Student: The target is a DUF3077 domain-containing protein from Pseudomonas. Its site is a mostly helical surface, with many hydrophobic side chains and some polar ones, and the binder is a 70-residue minibinder.

The target sequence is MPTNADLMATPYTPNTLYMANPNADTEFLLADASETLGSATVMLNNHAAQVEGTHRKTLQGIAQVVMVAEMAVNRVLDRLVPTE

The starting binder is PPDPATRELRAVRRPRPDGTTATVLEYLVDGEPKFELEIADADDPELERLIMGDPEIRRALIIAFAILAQ

A model of the two together, with the target as the first chain:
């Protein structure tokens, strides 16, 4: 059974941990950006498949620009988050 | 950290010296252009709608252009 001191302790929250470790906040934001960029790459390529000609090539080119940004984000994430 | 700057993506028409007009996606921070990408060598409202009409694509492009402007 927890003591009165345990019950009166300030609740810990994940936001407090991120504020104490600024790399953890950076990792979260970059992971969110990476997912956003990856989803947009898929959406742009899906749109490109529904059109022809110059619009298709342009949408594919924009998807490539987004994918380059995603790769840059992932490279930074690899430096911040151990993969082993 | 301080409040983030105002970041926006807009589609603009850019006249060229030969008299033609390009459609360009422009990324701005606090009103200052930081990155741009030409998406058409003419006025192309259908292409603009396909790109700028989807809020998830707009958000992703703001993120991508912010990274590429570094």
């Amino acid at each position: 059974m927890p003591t009165n001191a345990d019950l009166m302790a300030t609740p810990y929250t994940p936001n407090t941990l991120y504020m104490a470790n600024p790399n953890a906040d950076t990792e979260f934001l970059l992971a969110d950006a990476s997912e956003t960029l990856g989803s947009a790459t898929v959406m742009l390529n899906n749109h490109a498949a529904q059109v022809e000609g110059t619009h298709r090539k342009t949408l594919q080119g924009i998807a490539q620009v987004v994918m380059v940004a995603e790769m840059a984000v992932n490279r930074v994430l690899d430096r911040l988050v151990p993969t082993e | 950290p301080p409040d983030p700057a105002t970041r926006e993506l807009r589609a603009v028409r850019r006249p060229r010296p030969d008299g033609t007009t390009a459609t360009v996606l422009e990324y701005l921070v606090d009103g200052e252009p930081k990155f741009e990408l030409e998406i058409a060598d003419a006025d192309d409202p259908e292409l603009e709608r396909l790109i700028m009409g989807d809020p998830e694509i707009r958000r992703a492009l703001i993120i991508a252009f912010a990274i590429l402007a570094q």

How do they meet?

Tutor: All structures and binding outcomes here are predicted by computation, not measured in a laboratory. Binder Ile39 in strand 3, Asp44 in a loop and residues of helix 1 gather around target His55, Thr58, Leu59 and Ile62. Binder helix 2 runs from target Met43 to Val73, and its Arg59 forms a salt bridge with target Asp32 and a hydrogen bond to Thr36.

Student: With that design as the running best, what does mutating binder Ile39 to Glu do?

Tutor: The mutant ranks far lower. Ile39 rests against target Thr58 and Ile62 and makes a backbone hydrogen bond to Thr58, whereas with Glu the binder has no reliable placement. Partly burying a charge there is probably costly.

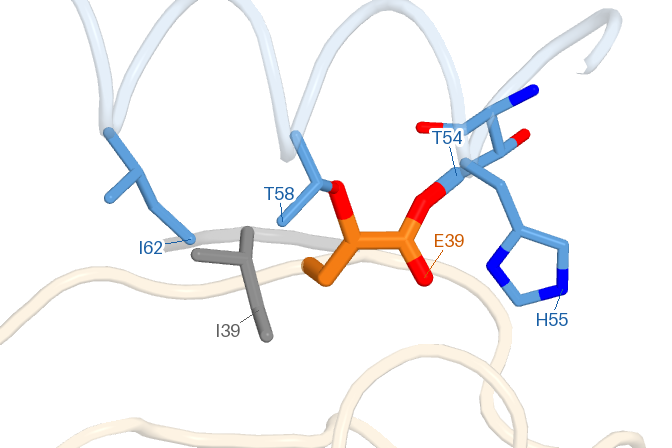
Binder Ile39 to Glu near target Thr54, His55, Thr58 and Ile62, with the old side chain gray, the new one orange and target residues blue. These views use one predicted model apiece and draw its polar contacts as dashes; the text counts only contacts that most of the models share.

Student: And Ile67 to Glu, in helix 2?

Tutor: That is computed to be strongly unfavorable. Ile67 covers target Ala69 and Val73, and the mutant yields no convincing complex. Those nonpolar side chains presumably cannot replace the water a carboxylate gives up.

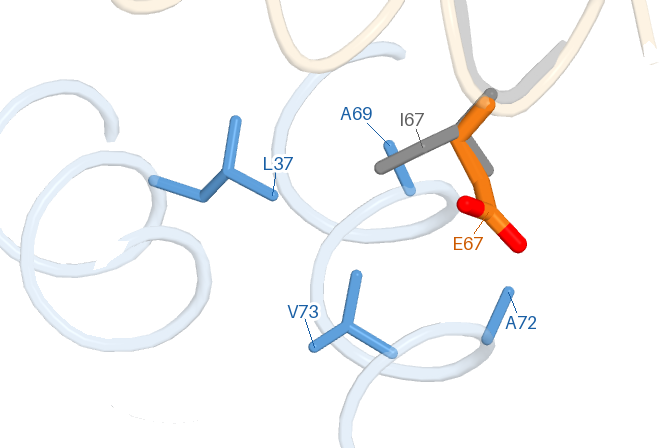
Binder Ile67 to Glu, laid onto the earlier design's pose, near target Leu37, Ala69, Ala72 and Val73.

Student: What about its neighbor, Leu68 to Phe?

Tutor: The modelled interface improves, making this the running best. Leu only grazes target Val65, Val68 and Ala69, while Phe packs against them, probably because its ring reaches farther. Elsewhere, binder Ala60 gains contact with target Leu37, binder Ile39 loses its hydrogen bond and packing with target Thr58, and binder Ala64 eases away from target Val66.

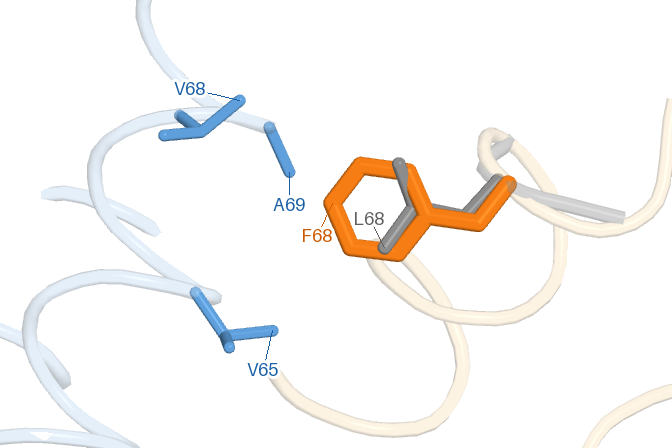
Binder Leu68 to Phe, with the old binder laid onto the new pose, near target Val65, Val68 and Ala69.

Student: How does Leu50 to Ile fare, in helix 1?

Tutor: It ranks about the same, so the running best stands. Leu skims target His47, Val51 and Leu59. Ile sits more closely against His47 and Leu59, but this change of shape brings no clear gain.

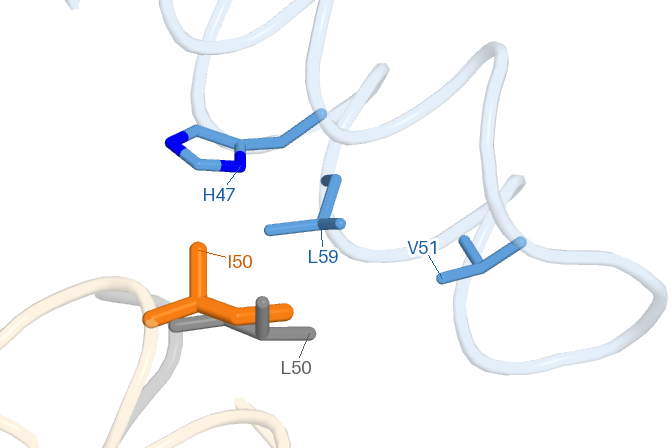
Binder Leu50 to Ile near target His47, Val51 and Leu59.

Student: Suppose Arg7 to Lys, Arg58 to Asn and Leu61 to Ile come together?

Tutor: That mutant is predicted to bind far worse. Neither Arg7 in strand 1 nor Arg58 in helix 2 has a steady target partner, and Leu61, also in helix 2, only brushes target Ile62 and Val66. Yet the mutant's position becomes uncertain. The contacts don't explain this, and no single mutation can be blamed.

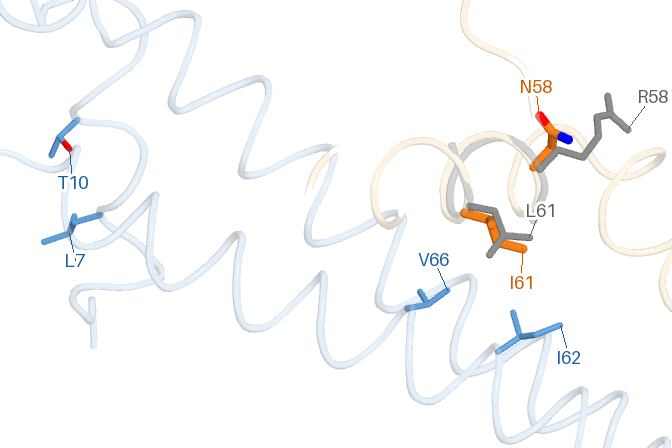
Binder Leu61 to Ile and Arg58 to Asn, with target Leu7, Thr10, Ile62 and Val66.

Student: And Ala5 to Pro, Glu46 to Lys and Leu50 to Ile?

Tutor: This mutant ranks higher, and all three mutations enter the running best. Loop position 5 stays off the target, Lys46 in helix 1 lies against target His55 as Glu did, and Ile50 firms up a light contact with target His47. Binder Leu61 also picks up target Ile62 as binder Ile51 loses it. Ile50 alone makes little difference, so the other mutations or the combination probably matter.

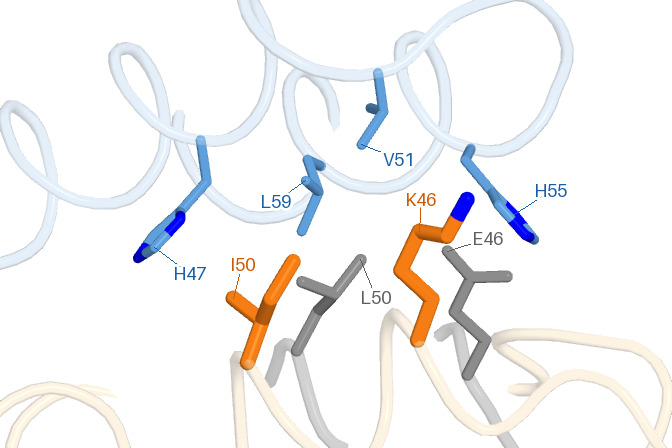
Binder Leu50 to Ile and Glu46 to Lys near target His47, Val51, His55 and Leu59.

Student: What of Asp44 to Leu, Ala64 to Glu and Phe68 to Trp?

Tutor: The modelled interface deteriorates sharply, leaving no dependable pose. Leu cannot keep Asp44's side-chain hydrogen bonding to target His55. Glu64 puts a charge in helix 2 where Ala lightly meets target Leu37, Val65, Val66 and Ala69, and Trp enlarges the ring on target Val65 and Val68. Any of these could contribute.

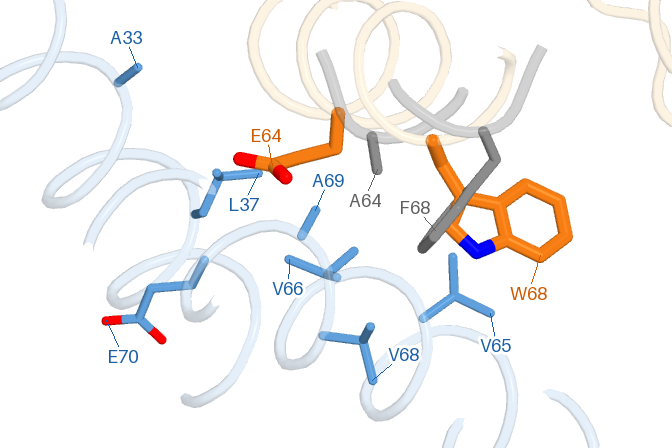
Binder Phe68 to Trp and Ala64 to Glu, laid onto the earlier design's pose, near target Ala33, Leu37, Val65, Val66, Val68, Ala69 and Glu70.

Student: What does Phe68 to Trp do alone?

Tutor: It ranks far lower, so Phe stays. Both rings contact target Val65 and Val68, so the partners alone don't explain the drop, though the bulkier indole may fit less comfortably. This mutation could account for the preceding result, without clearing the other two.

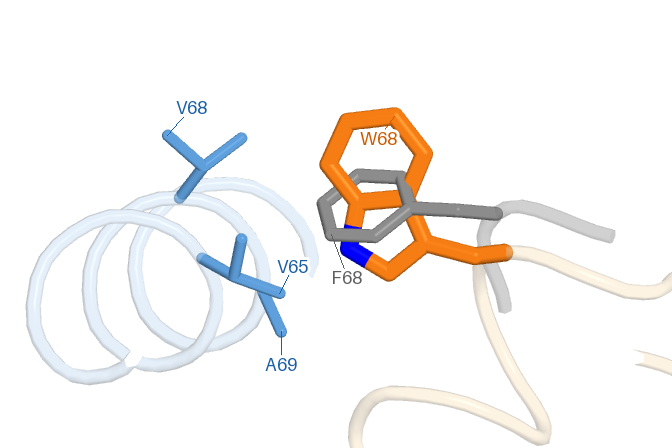
Binder Phe68 to Trp near target Val65, Val68 and Ala69.

Student: How about Glu56 to Ile, in helix 2?

Tutor: The mutant is predicted to bind better and becomes the running best. Glu leans on target Met43, and Ile keeps that contact while reaching target Ala40. A branched hydrocarbon likely suits this nonpolar patch better than a carboxylate does.

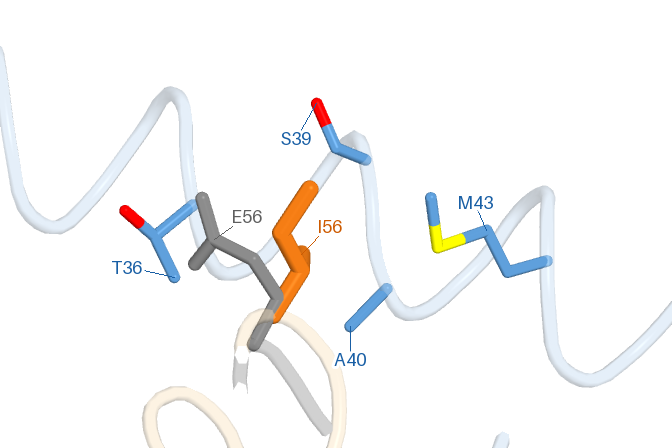
Binder Glu56 to Ile near target Thr36, Ser39, Ala40 and Met43.

Student: And Glu8 to Thr, in strand 1?

Tutor: It is computed to be neutral and is not kept. Neither side chain has a lasting contact with the target.

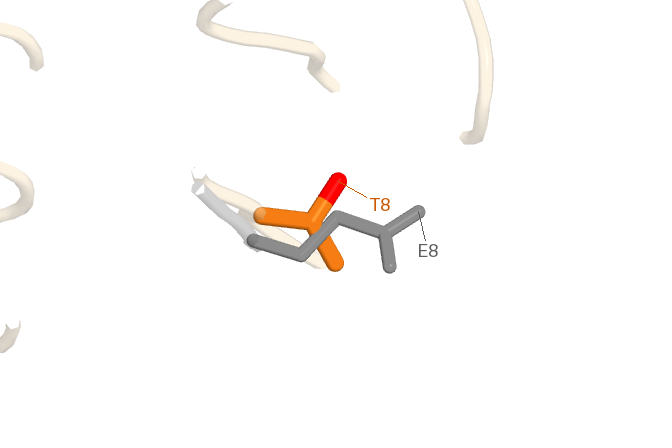
Binder Glu8 to Thr, with no target residue close enough to draw.

Student: What happens with Pro17 to Glu, in a loop?

Tutor: The ranking hardly moves, and Pro remains. Position 17 is away from the interface either way. Binder Ala60 gains contact with target Thr36, without evident benefit.

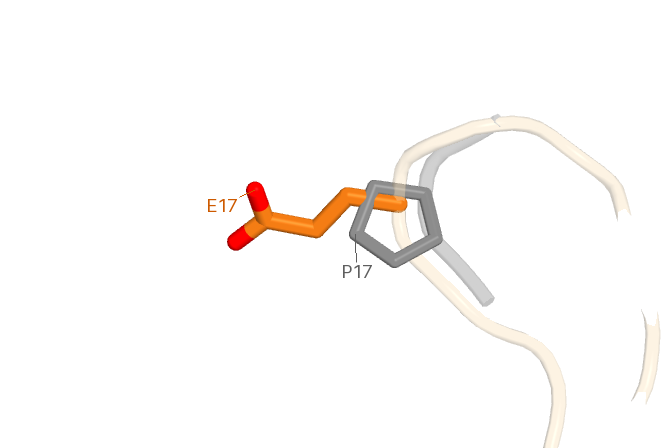
Binder Pro17 to Glu, with no target residue within drawing range.

Student: And Arg58 to Val?

Tutor: Predicted binding is essentially unchanged, so Arg stays. Although helix 2 supplies much of the interface, neither residue at this position steadily engages the target.

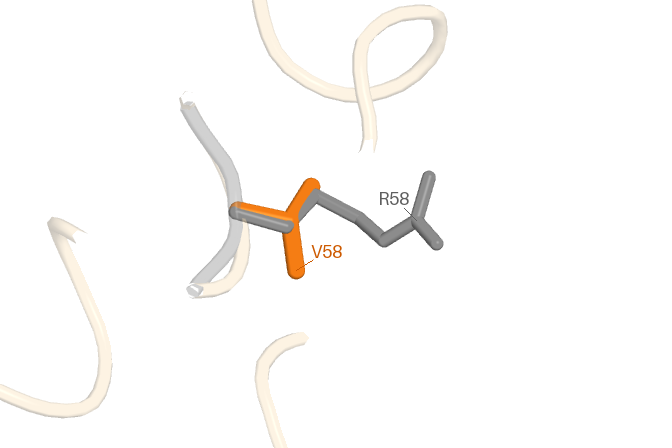
Binder Arg58 to Val, with no target residue near enough to show.

Student: What about Ile39 to Val, Asp44 to Phe and Ile51 to Phe together?

Tutor: They are computed to be highly unfavorable, and no trustworthy pose emerges. In the running best, Ile39 touches target Thr58, Asp44 hydrogen-bonds to target His55, and Ile51 in helix 1 meets target Leu59. A shorter side chain, a lost polar partner or crowding by new rings might each hurt, but their effects cannot be separated.

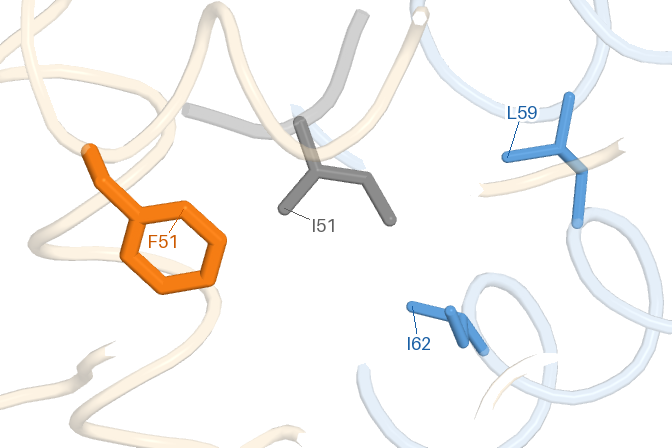
Binder Ile51 to Phe, laid onto the earlier design's pose, near target Leu59 and Ile62.

Student: And Glu8 to Thr with Glu36 to Ser and Asp54 to Asn?

Tutor: This mutant ranks about level with the running best and is set aside. Binder position 8, and position 36 in strand 3, remain without steady target partners, while loop position 54 grazes target Met43 as either Asp or Asn. Binder Ala60 again picks up target Thr36.

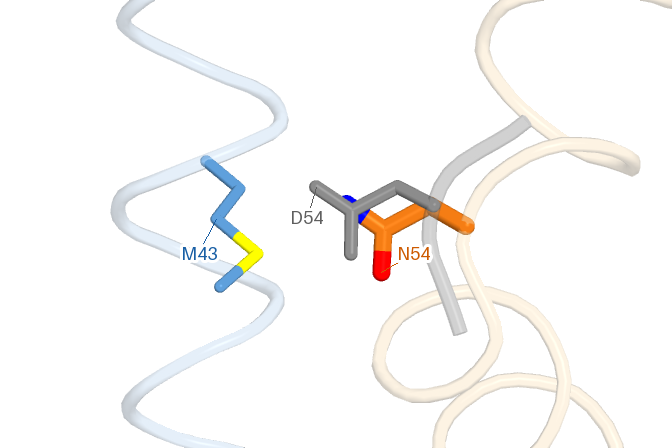
Binder Asp54 to Asn near target Met43.

Student: How does Leu61 to Glu fare?

Tutor: The modelled interface deteriorates greatly, so Leu stays. Leu61 nestles against target Ile62, and with Glu there is no credible bound arrangement, probably because a charge now faces a hydrophobic surface.

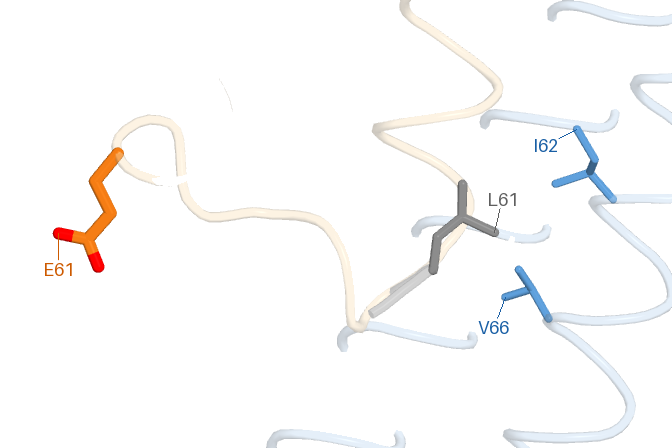
Binder Leu61 to Glu, laid onto the earlier design's pose, near target Ile62 and Val66.

Student: What does Glu36 to Ser do by itself?

Tutor: That mutant is predicted to bind far worse. Binder Glu36 has no stable target contact, yet the mutant cannot be placed with confidence. The contacts offer no explanation. Glu stays, but since the mutant that also carries Thr8 and Asn54 tolerates Ser36, it cannot be called essential.

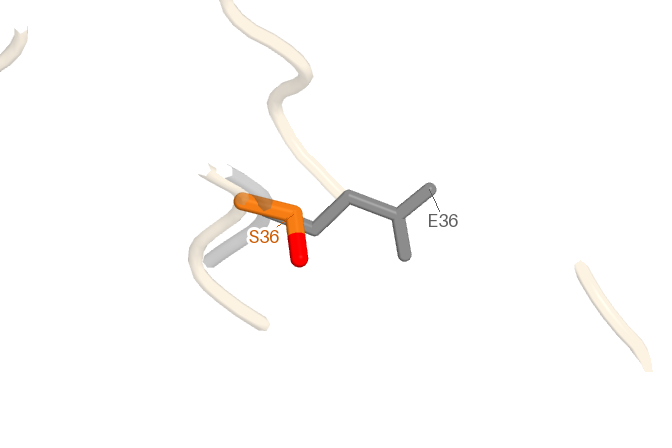
Binder Glu36 to Ser, laid onto the earlier design's pose, with no target residue close enough to draw.

Student: And binder Leu37 to Phe, in strand 3?

Tutor: It ranks lower. Leu contacts target Ile62, and Phe adds target Val65. The extra contact does not help, perhaps because the ring is awkward to accommodate.

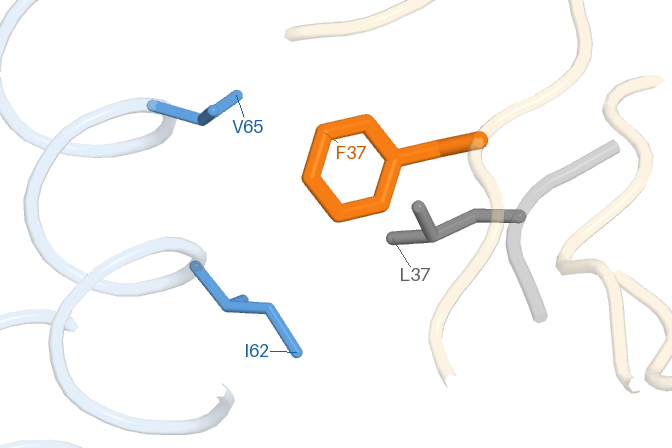
Binder Leu37 to Phe near target Ile62 and Val65.

Student: Which design is best overall?

Tutor: The one carrying Ala5 to Pro, Glu46 to Lys, Leu50 to Ile, Glu56 to Ile and Leu68 to Phe. It ranks far higher than the start, and its interface is predicted with confidence.

Its sequence is PPDPPTRELRAVRRPRPDGTTATVLEYLVDGEPKFELEIADADDPKLERIIMGDPIIRRALIIAFAIFAQ

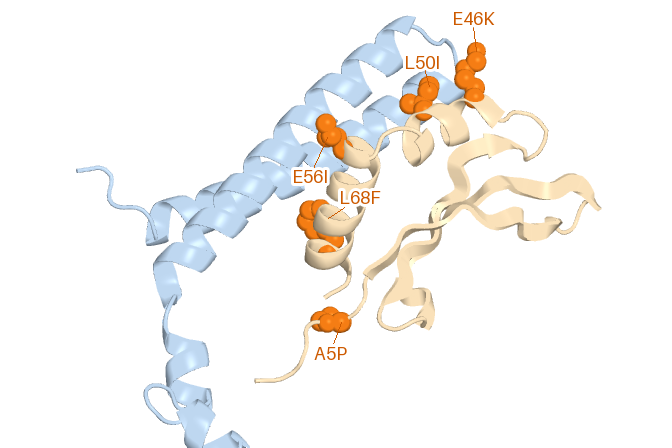
The whole final complex, with the target pale blue, the binder pale orange and side chains that differ from the start as orange spheres.

Student: So what does this target want from a binder?

Tutor: The predictions favor a broad hydrophobic face. On binder helix 2, that means aliphatic Ile56 and Ile57 around target Met43, Ala60 and Ile63 on target Leu37, Leu61 on target Ile62 and Ile67 on target Ala69, plus a Phe-sized ring at 68 over target Val65, Val68 and Ala69. Binder Leu37, Ile39, Leu47, Ile50 and Ile51 extend this face across target His47, His55, Thr58, Leu59 and Ile62. The best design also keeps polar links from binder Arg59 to target Asp32 and Thr36, and from binder Asp44 to target His55, though no mutant isolates their worth.

The predictions disfavor Glu at binder positions 39, 61 and 67, Trp at 68 and Phe at 37. They favor nonpolar side chains sized to fit their patch, rather than simply larger ones.